# Reading an interface: a minibinder on a DUF3000 domain

## How the starting design sits

Our target is a DUF3000 domain-containing protein from Actinomycetota, a family whose name marks it as a domain of unknown function. Our binder is a 75-residue minibinder. Nothing here has been made or tested in a laboratory: the structures are computed, and every effect on binding is a prediction.

The target sequence: MASRQRPSEPPEAFARAIAGLRAVRLRPEIRLAEAPAPQRLAPFALAFTGDIDAAGEELATGRFVVLHNPAGEETWQGDTRVVVYVRALLEPEMANDPFLPAVAWTWLTEALTHRFEPAMPVALGGTVTRVLSESFGTMSSRPPSAHVELRASWTPSGDLTAHLEAWGEVLASAAGLPPLPPGVAVLPPPGDARRTAATRPPRRR

The starting binder: SVRDEFRDFLRENGISLDDFDRYWDSFKDDFEQVFGQKLDDVMDENGDLNIDVSGITDEELEELFKFYVWMSGLR

Backbone model:
């Protein structure tokens, strides 16, 4: 098992990656902030939170964590791991859609594919969980609620800043935000079902 | 057991245990992603972490409890 004790200084390449990550700007709807890095899980780590709110309501929230062990980790198939979390509120109609978990996972795989193909990240895995709550009896005046949680990790390829941007895209998709304007990425055909599947329905008021 | 310690940690941090089975399952995923070992493979028959097999200290395990809670937005 590789050492988890922290050296006094990170490797030069990782120090540059940290500086790059701290300089990233995501779309303005995302409130991106650095958080205290987790301790004792890897020699070096960096953590961010992202929040998307509208009208006093949390549409989506998430975490983006980089773990780095210069000695490497066999399970990671590398020396660096990206670990992410996304939570988003769902309208009840979406919560009962049997394809929702696959749709949510597609937000991630598409964000990674269009940024990194053909040099894809490796050891990608995760889960999508729906959480449904209904209230009964003395609490029956409370409306039903639902949210989705995406948990994933992968061993990054290329520039770590592009991985943070990919996670930001997932967070925006989970919040139901439209894609960024054309001229940055591949334009989909008109009426593309993938664009429709990636967009959350508007929230009811 | 690790499961009991995790439950106690969540309770001590004011986290509802209504979803405990789901939290436990996702915590086991975090364990594997961070430490590179499946938790079920490194616990003994009583559900205690086998330090001779895992090489993972009690302090490191507690740090993963904290990480899971923060990561999941449970605070």
């Amino acid at each position: 098992m590789a050492s988890r004790q922290r050296p006094s200084e990170p490797p030069e390449a990782f120090a540059r990656a940290i500086a790059g990550l701290r300089a990233v700007r995501l779309r303005p709807e995302i409130r991106l902030a650095e958080a205290p890095a987790p301790q004792r899980l890897a020699p070096f780590a960096l953590a961010f939170t992202g929040d998307i709110d509208a009208a006093g309501e949390e549409l989506a929230t998430g975490r983006f964590v980089v773990l780095h062990n210069p000695a490497g980790e066999e399970t990671w198939q590398g020396d660096t791991r990206v670990v992410v979390y996304v939570r988003a509120l769902l309208e009840p109609e979406m919560a009962n859609d049997p394809f929702l978990p696959a749709v949510a996972w597609t937000w991630l795989t598409e964000a990674l594919t269009h940024r990194f193909e053909p040099a894809m990240p490796v050891a990608l895995g995760g889960t999508v969980t729906r959480v449904l709550s209904e209230s009964f009896g003395t609490m029956s005046s409370r409306p039903p609620s639902a949210h989705v949680e995406l948990r994933a990790s992968w061993t990054p390829s290329g520039d770590l800043t592009a991985h943070l941007e990919a996670w930001g895209e997932v967070l925006a998709s989970a919040a139901g935000l439209p894609p960024l304007p054309p001229g940055v990425a591949v334009l989909p055909p008109p009426g593309d079902a993938r664009r429709t599947a990636a967009t959350r329905p508007p929230r009811r008021r | 057991s690790v499961r009991d310690e995790f439950r106690d940690f969540l309770r001590e941090n004011g986290i509802s245990l209504d979803d405990f089975d789901r939290y436990w399952d996702s915590f086991k995923d975090d364990f594997e992603q961070v430490f590179g070992q499946k938790l079920d493979d490194v616990m003994d028959e009583n559900g205690d972490l086998n330090i001779d097999v895992s090489g993972i200290t009690d302090e490191e395990l507690e740090e993963l409890f904290k990480f899971y809670v923060w990561m999941s937005g449970l605070r």

Two binder helices do most of the work. On helix 2, R22 pairs with target E149, S26 lies against target R151, and Q33 hydrogen-bonds target R81 and S153. On helix 3, E60 forms a salt bridge with target R4, while F67, W70 and M71 cover a greasy patch that includes target A35, L41, A47 and V65. Near the C-terminus, S72 hydrogen-bonds target R151. So the target offers two things: a nonpolar surface, and a good deal of positive charge around it.

## Helix 2, helix 3 and the C-terminal end

We begin on helix 2 with Q33→R. The predicted effect is neutral, and the parent sequence stays as it is. Glutamine's hydrogen bonds to target R81 and S153 go, and arginine lies along target R151, A152 and S153 instead. Its positive charge sits near that of R151, which plausibly offsets the added contact.

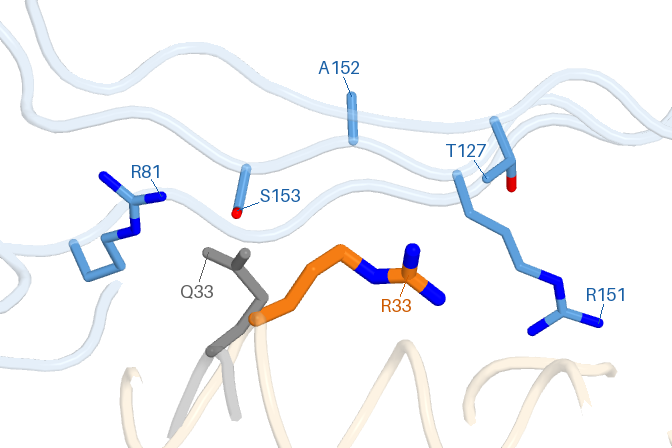
Q33→R, with the old side chain in gray, the new one in orange and target residues R81, T127, R151, A152 and S153 in blue. In every panel, a dashed line is a polar contact in that particular model; the text follows the consensus of the predictions, so the two can differ.

The next design carries R22→Y/E60→Q/E63→L. It ranks far worse and is dropped. In the parent sequence, R22 pairs with target E149, E60 pairs with target R4, and E63 rests on target Q39 and R40. The new model settles on no reliable placement, so its contacts can't be read. All three mutations remove a charge, which may matter together, but no single one can be blamed.

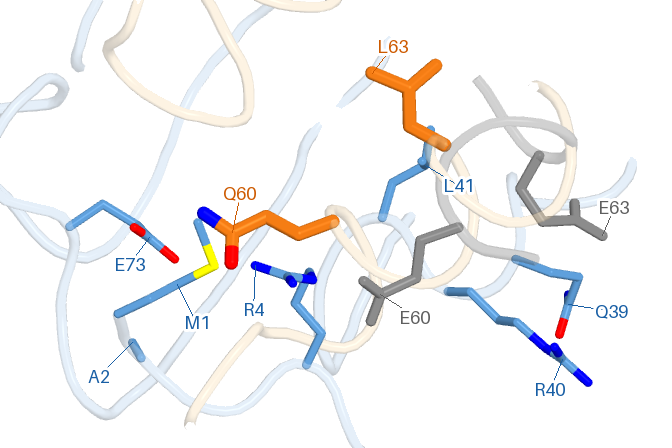
E60→Q and E63→L, laid onto the earlier design's pose, near target R4, Q39, R40 and L41.

Now D29→F/E63→I/F67→I. The predicted effect is strongly negative, and the parent sequence stands. F67 had covered target P38, L41 and V65, E63 had touched Q39 and R40, and D29 had only grazed T127. Again the binding pose is too uncertain to interpret. Isoleucine lacks phenylalanine's flat ring, a possible loss at 67, but the three changes can't be separated.

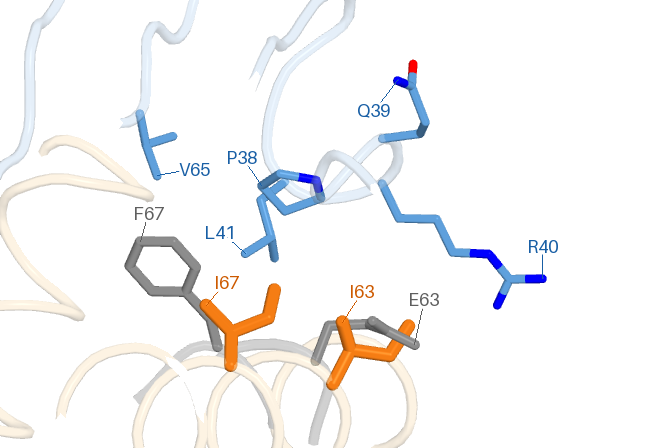
E63→I and F67→I, near target P38, Q39, R40, L41 and V65.

At the C-terminal end, G73→W is tried alone. This design ranks far worse and is not kept. Glycine makes only slight contact with target R63 and R87, and with tryptophan the model loses a dependable pose. A likely reason is bulk: a large ring now needs room where there was no side chain at all.

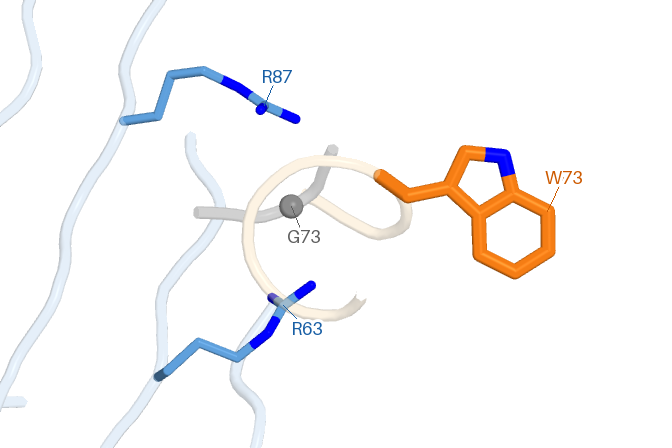
G73→W, laid onto the earlier design's pose, near target R63 and R87.

## Positions beside the contact surface

D58→Q sits on helix 3, facing no target residue steadily before or after. The predicted effect is positive, and Q58 joins the parent sequence. Elsewhere in the model, D29 now hydrogen-bonds target T127 and D30 forms a salt bridge with R151, while Q33 gives up its bonds to W76 and R81. These shifts accompany the gain, but the contacts don't show how residue 58 would cause them.

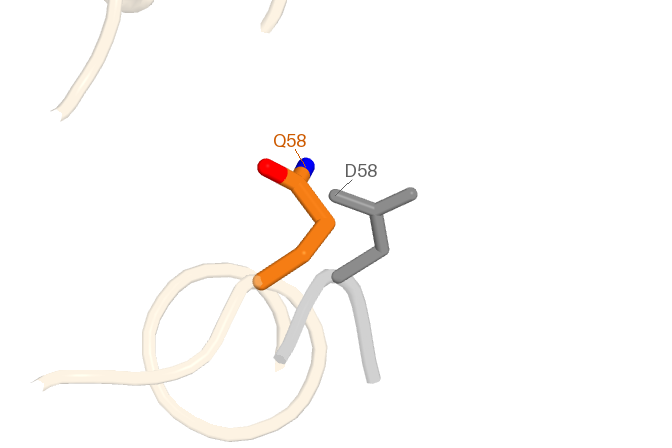
D58→Q, with no target residue close enough to be drawn.

From that parent sequence comes E32→Q/I51→E/R75→N: one position on helix 2 and two in loops. The design ranks better, and all three mutations are carried forward. None of these residues holds a steady target contact, old or new. The one contact gained is binder Y68 resting on target R151. That doesn't explain the result, and the credit can't be divided.

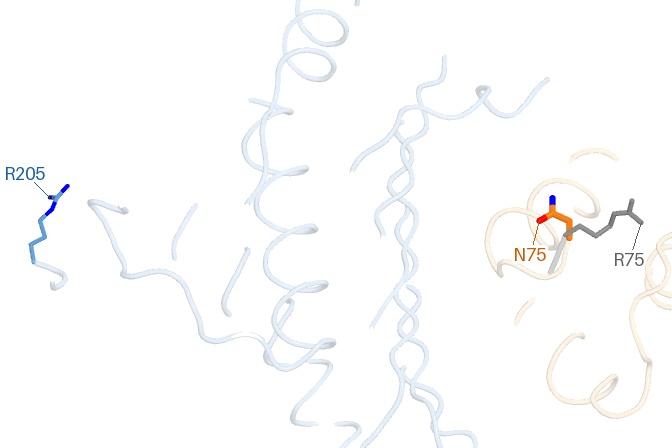
R75→N, with target R205 drawn.

## Helix 2 and the charged strands

Back on helix 2, we take R22→Y/D29→W/Q33→I. The predicted effect is strongly negative, so the parent sequence is unchanged. This time the pose is readable. Y22 still hydrogen-bonds target E149 but can't form arginine's salt bridge. W29 spreads over G126, T127 and R151, and I33 covers V83, R151, A152 and S153. More surface is touched, yet the design falls; the lost charge pairing may contribute, though the trio hides which change matters.

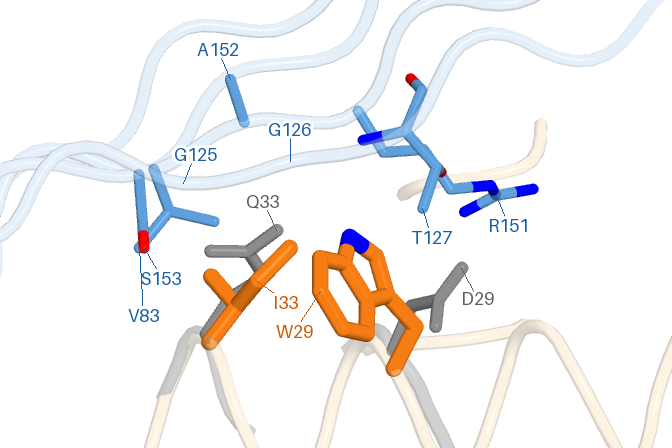
D29→W and Q33→I, near target V83, G125, G126, T127, R151, A152 and S153.

D29→A/E60→D/L64→F spans both helices. It ranks about level with the parent sequence, which is kept. A29 loses the hydrogen bond to target T127. D60, still acidic, pairs with target R40 rather than R4, and F64 stays on L41 as leucine did. Keeping a negative charge at 60 and a nonpolar group at 64 may be why little changes.

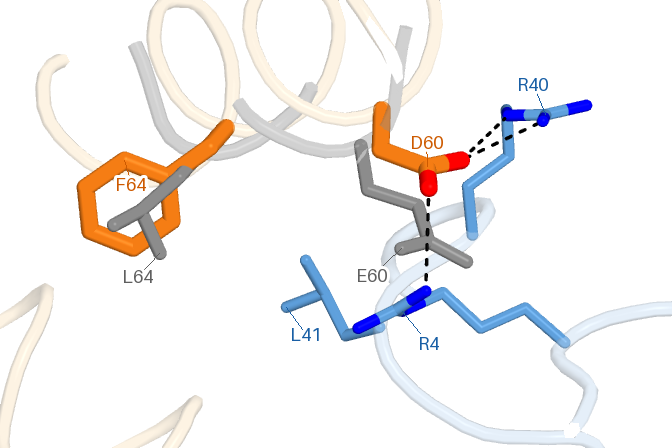
E60→D and L64→F, near target R4, R40 and L41.

D30→E is a gentler test, one acid for another. The predicted effect is nil, and D30 stays. Both side chains form a salt bridge with target R151, so the same charge seems to do the same job.

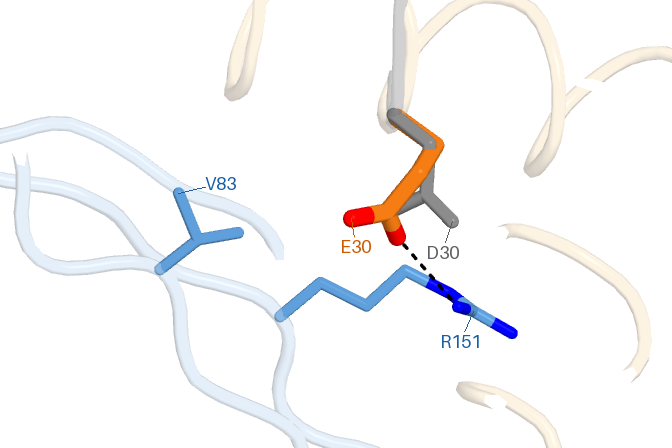
D30→E, near target V83 and R151.

At the end of helix 3, S72→F ranks far worse and is set aside. Serine's hydrogen bond to target R151 disappears, and the ring leans on Y85, E149 and R151. The backbone at 72 also switches its hydrogen bond from R87 to Y85, and D29 loses its bond to T127. A bulky, nonpolar ring is probably a poor substitute for a small polar group beside these charges.

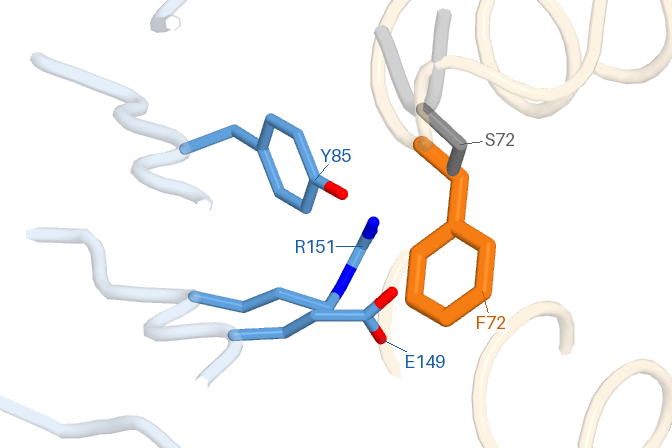
S72→F, near target Y85, E149 and R151.

## The aromatic residues of helix 3

F67→R puts a charge into the greasy patch. The predicted effect is strongly negative, and F67 remains. Phenylalanine covers target P38, L41 and V65; with arginine, no trustworthy pose emerges. The natural inference is that a positive charge is poorly served by nonpolar neighbors.

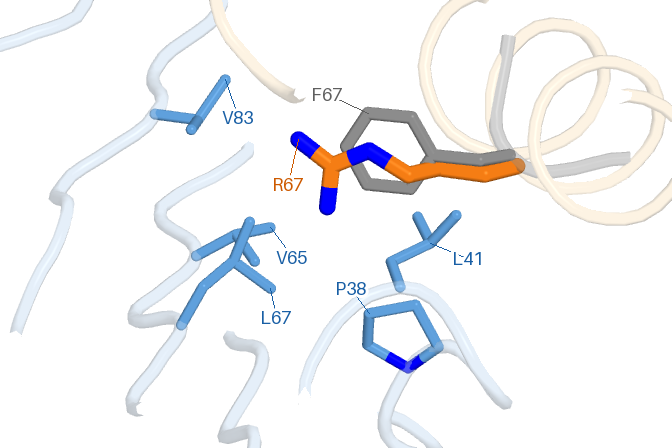
F67→R, laid onto the earlier design's pose, near target P38, L41, V65, L67 and V83.

Beside it, W70→Y swaps one aromatic for a smaller one. The design ranks far worse, and W70 is retained. Tryptophan covers target A35, A47, T49, R63 and V65, and its backbone hydrogen-bonds R63. Tyrosine keeps A35, A47 and R63 and gains hydrogen bonds to T49 and the backbone of F48, but loses V65 and the backbone bond. Those new bonds apparently don't repay the smaller nonpolar surface.

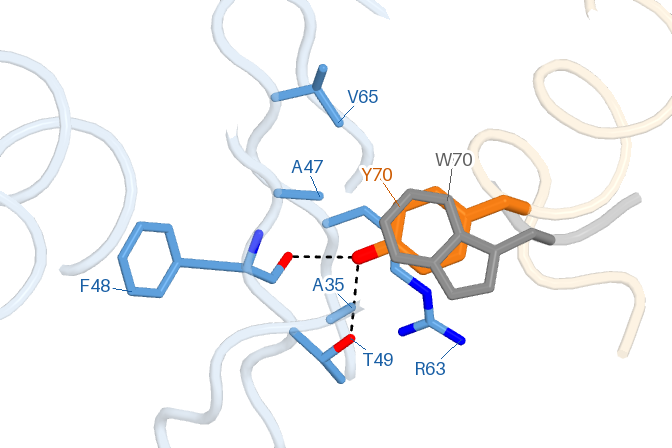
W70→Y, near target A35, A47, F48, T49, R63 and V65.

## Salt bridges and the serine edge

R22→Q/S26→Y/E59→W changes three contact positions at once. The predicted effect is strongly negative, and none is adopted. Q22 loses the salt bridge to target E149, and W59 loses the one to R40 while still touching it. Y26 stays against R151 and adds a hydrogen bond to T129. The whole pose shifts, too. Two lost charge pairs offer a reasonable explanation, but not a separable one.

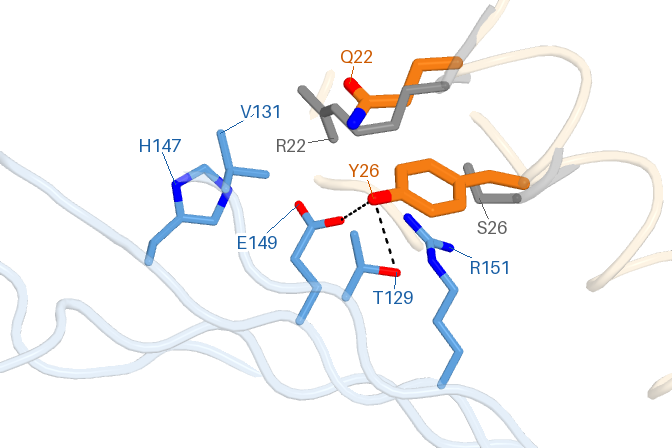
R22→Q and S26→Y, near target T129, V131, H147, E149 and R151.

S26→D isolates position 26. It ranks worse, though not drastically, and S26 stays. Aspartate gains a salt bridge with target R151 but also sits near E149, whose negative charge should repel it. The bond from D29 to T127 is lost as well.

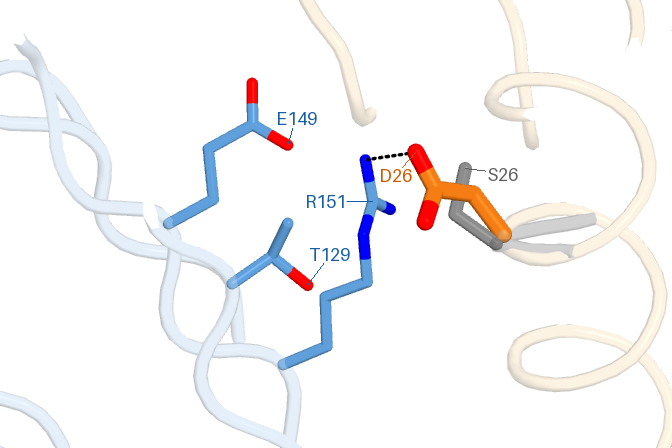
S26→D, near target T129, E149 and R151.

E60→A removes one acid and nothing more. The design ranks far worse, and E60 is kept. Its salt bridge with target R4 vanishes, leaving alanine with only faint contact to R40 and L41. E63 picks up new contacts with Q39 and L41, but losing the charge at 60 seems to cost more.

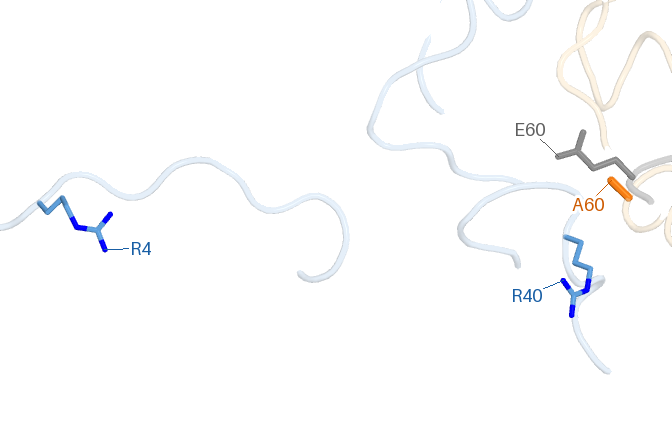
E60→A, near target R4 and R40.

Q33→L returns to the middle of helix 2. The predicted effect is positive, and L33 enters the parent sequence. Glutamine's side-chain hydrogen bonds to target S153 go, while the backbone bond to S153 remains. Leucine lies on R151, A152 and S153, and neighboring V34 now reaches V83. A nonpolar side chain plausibly suits this partly nonpolar spot.

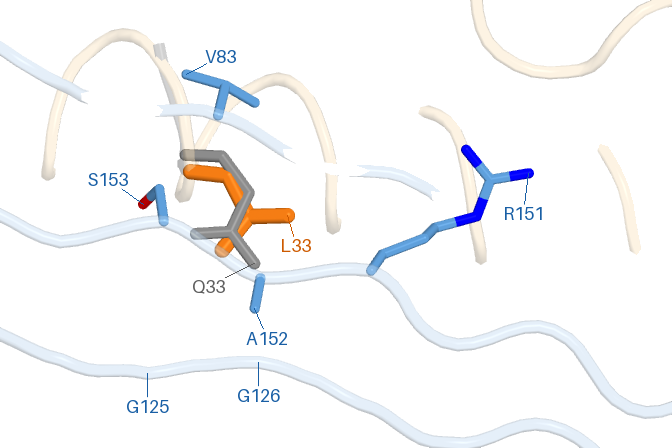
Q33→L, near target V83, G125, G126, R151, A152 and S153.

The overall best design therefore combines D58→Q, E32→Q/I51→E/R75→N and Q33→L, and is predicted to rank far better than the start.

The final binder: SVRDEFRDFLRENGISLDDFDRYWDSFKDDFQLVFGQKLDDVMDENGDLNEDVSGITQEELEELFKFYVWMSGLN

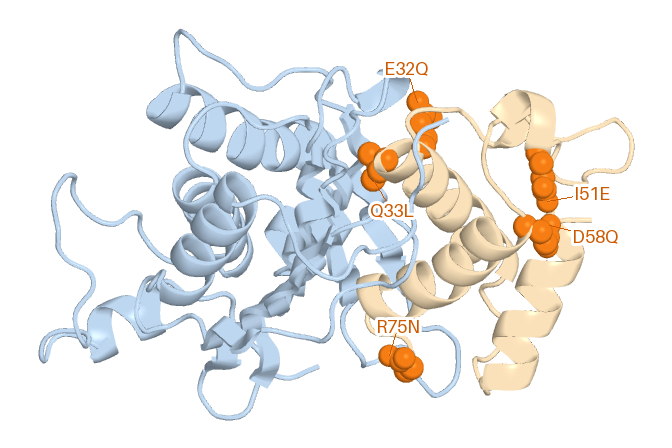
The whole final complex, with the target in pale blue, the binder in pale orange and the side chains that differ from the start as orange spheres.

## What this target wants from a binder

The predictions favor a large aromatic core on helix 3. W70 should stay tryptophan, since even tyrosine falls far behind, and F67 should not become charged. Position 64 seems to accept leucine or phenylalanine against target L41.

Around that core, they favor acids facing the target's arginines. At 60, alanine fails alone, while aspartate is tolerated in a combination. At 30, either acid serves. R22 facing target E149 looks worth keeping, but it was only ever changed alongside other residues.

Position 33 favors leucine; arginine is neutral there, and isoleucine appears only in a failing trio, so it remains unresolved. At 26, small and uncharged is the safer choice. Bulky rings at 72 and 73 are best avoided. Finally, residues away from the contact surface deserve attention: D58→Q helps in the predictions, even though the contacts don't say why.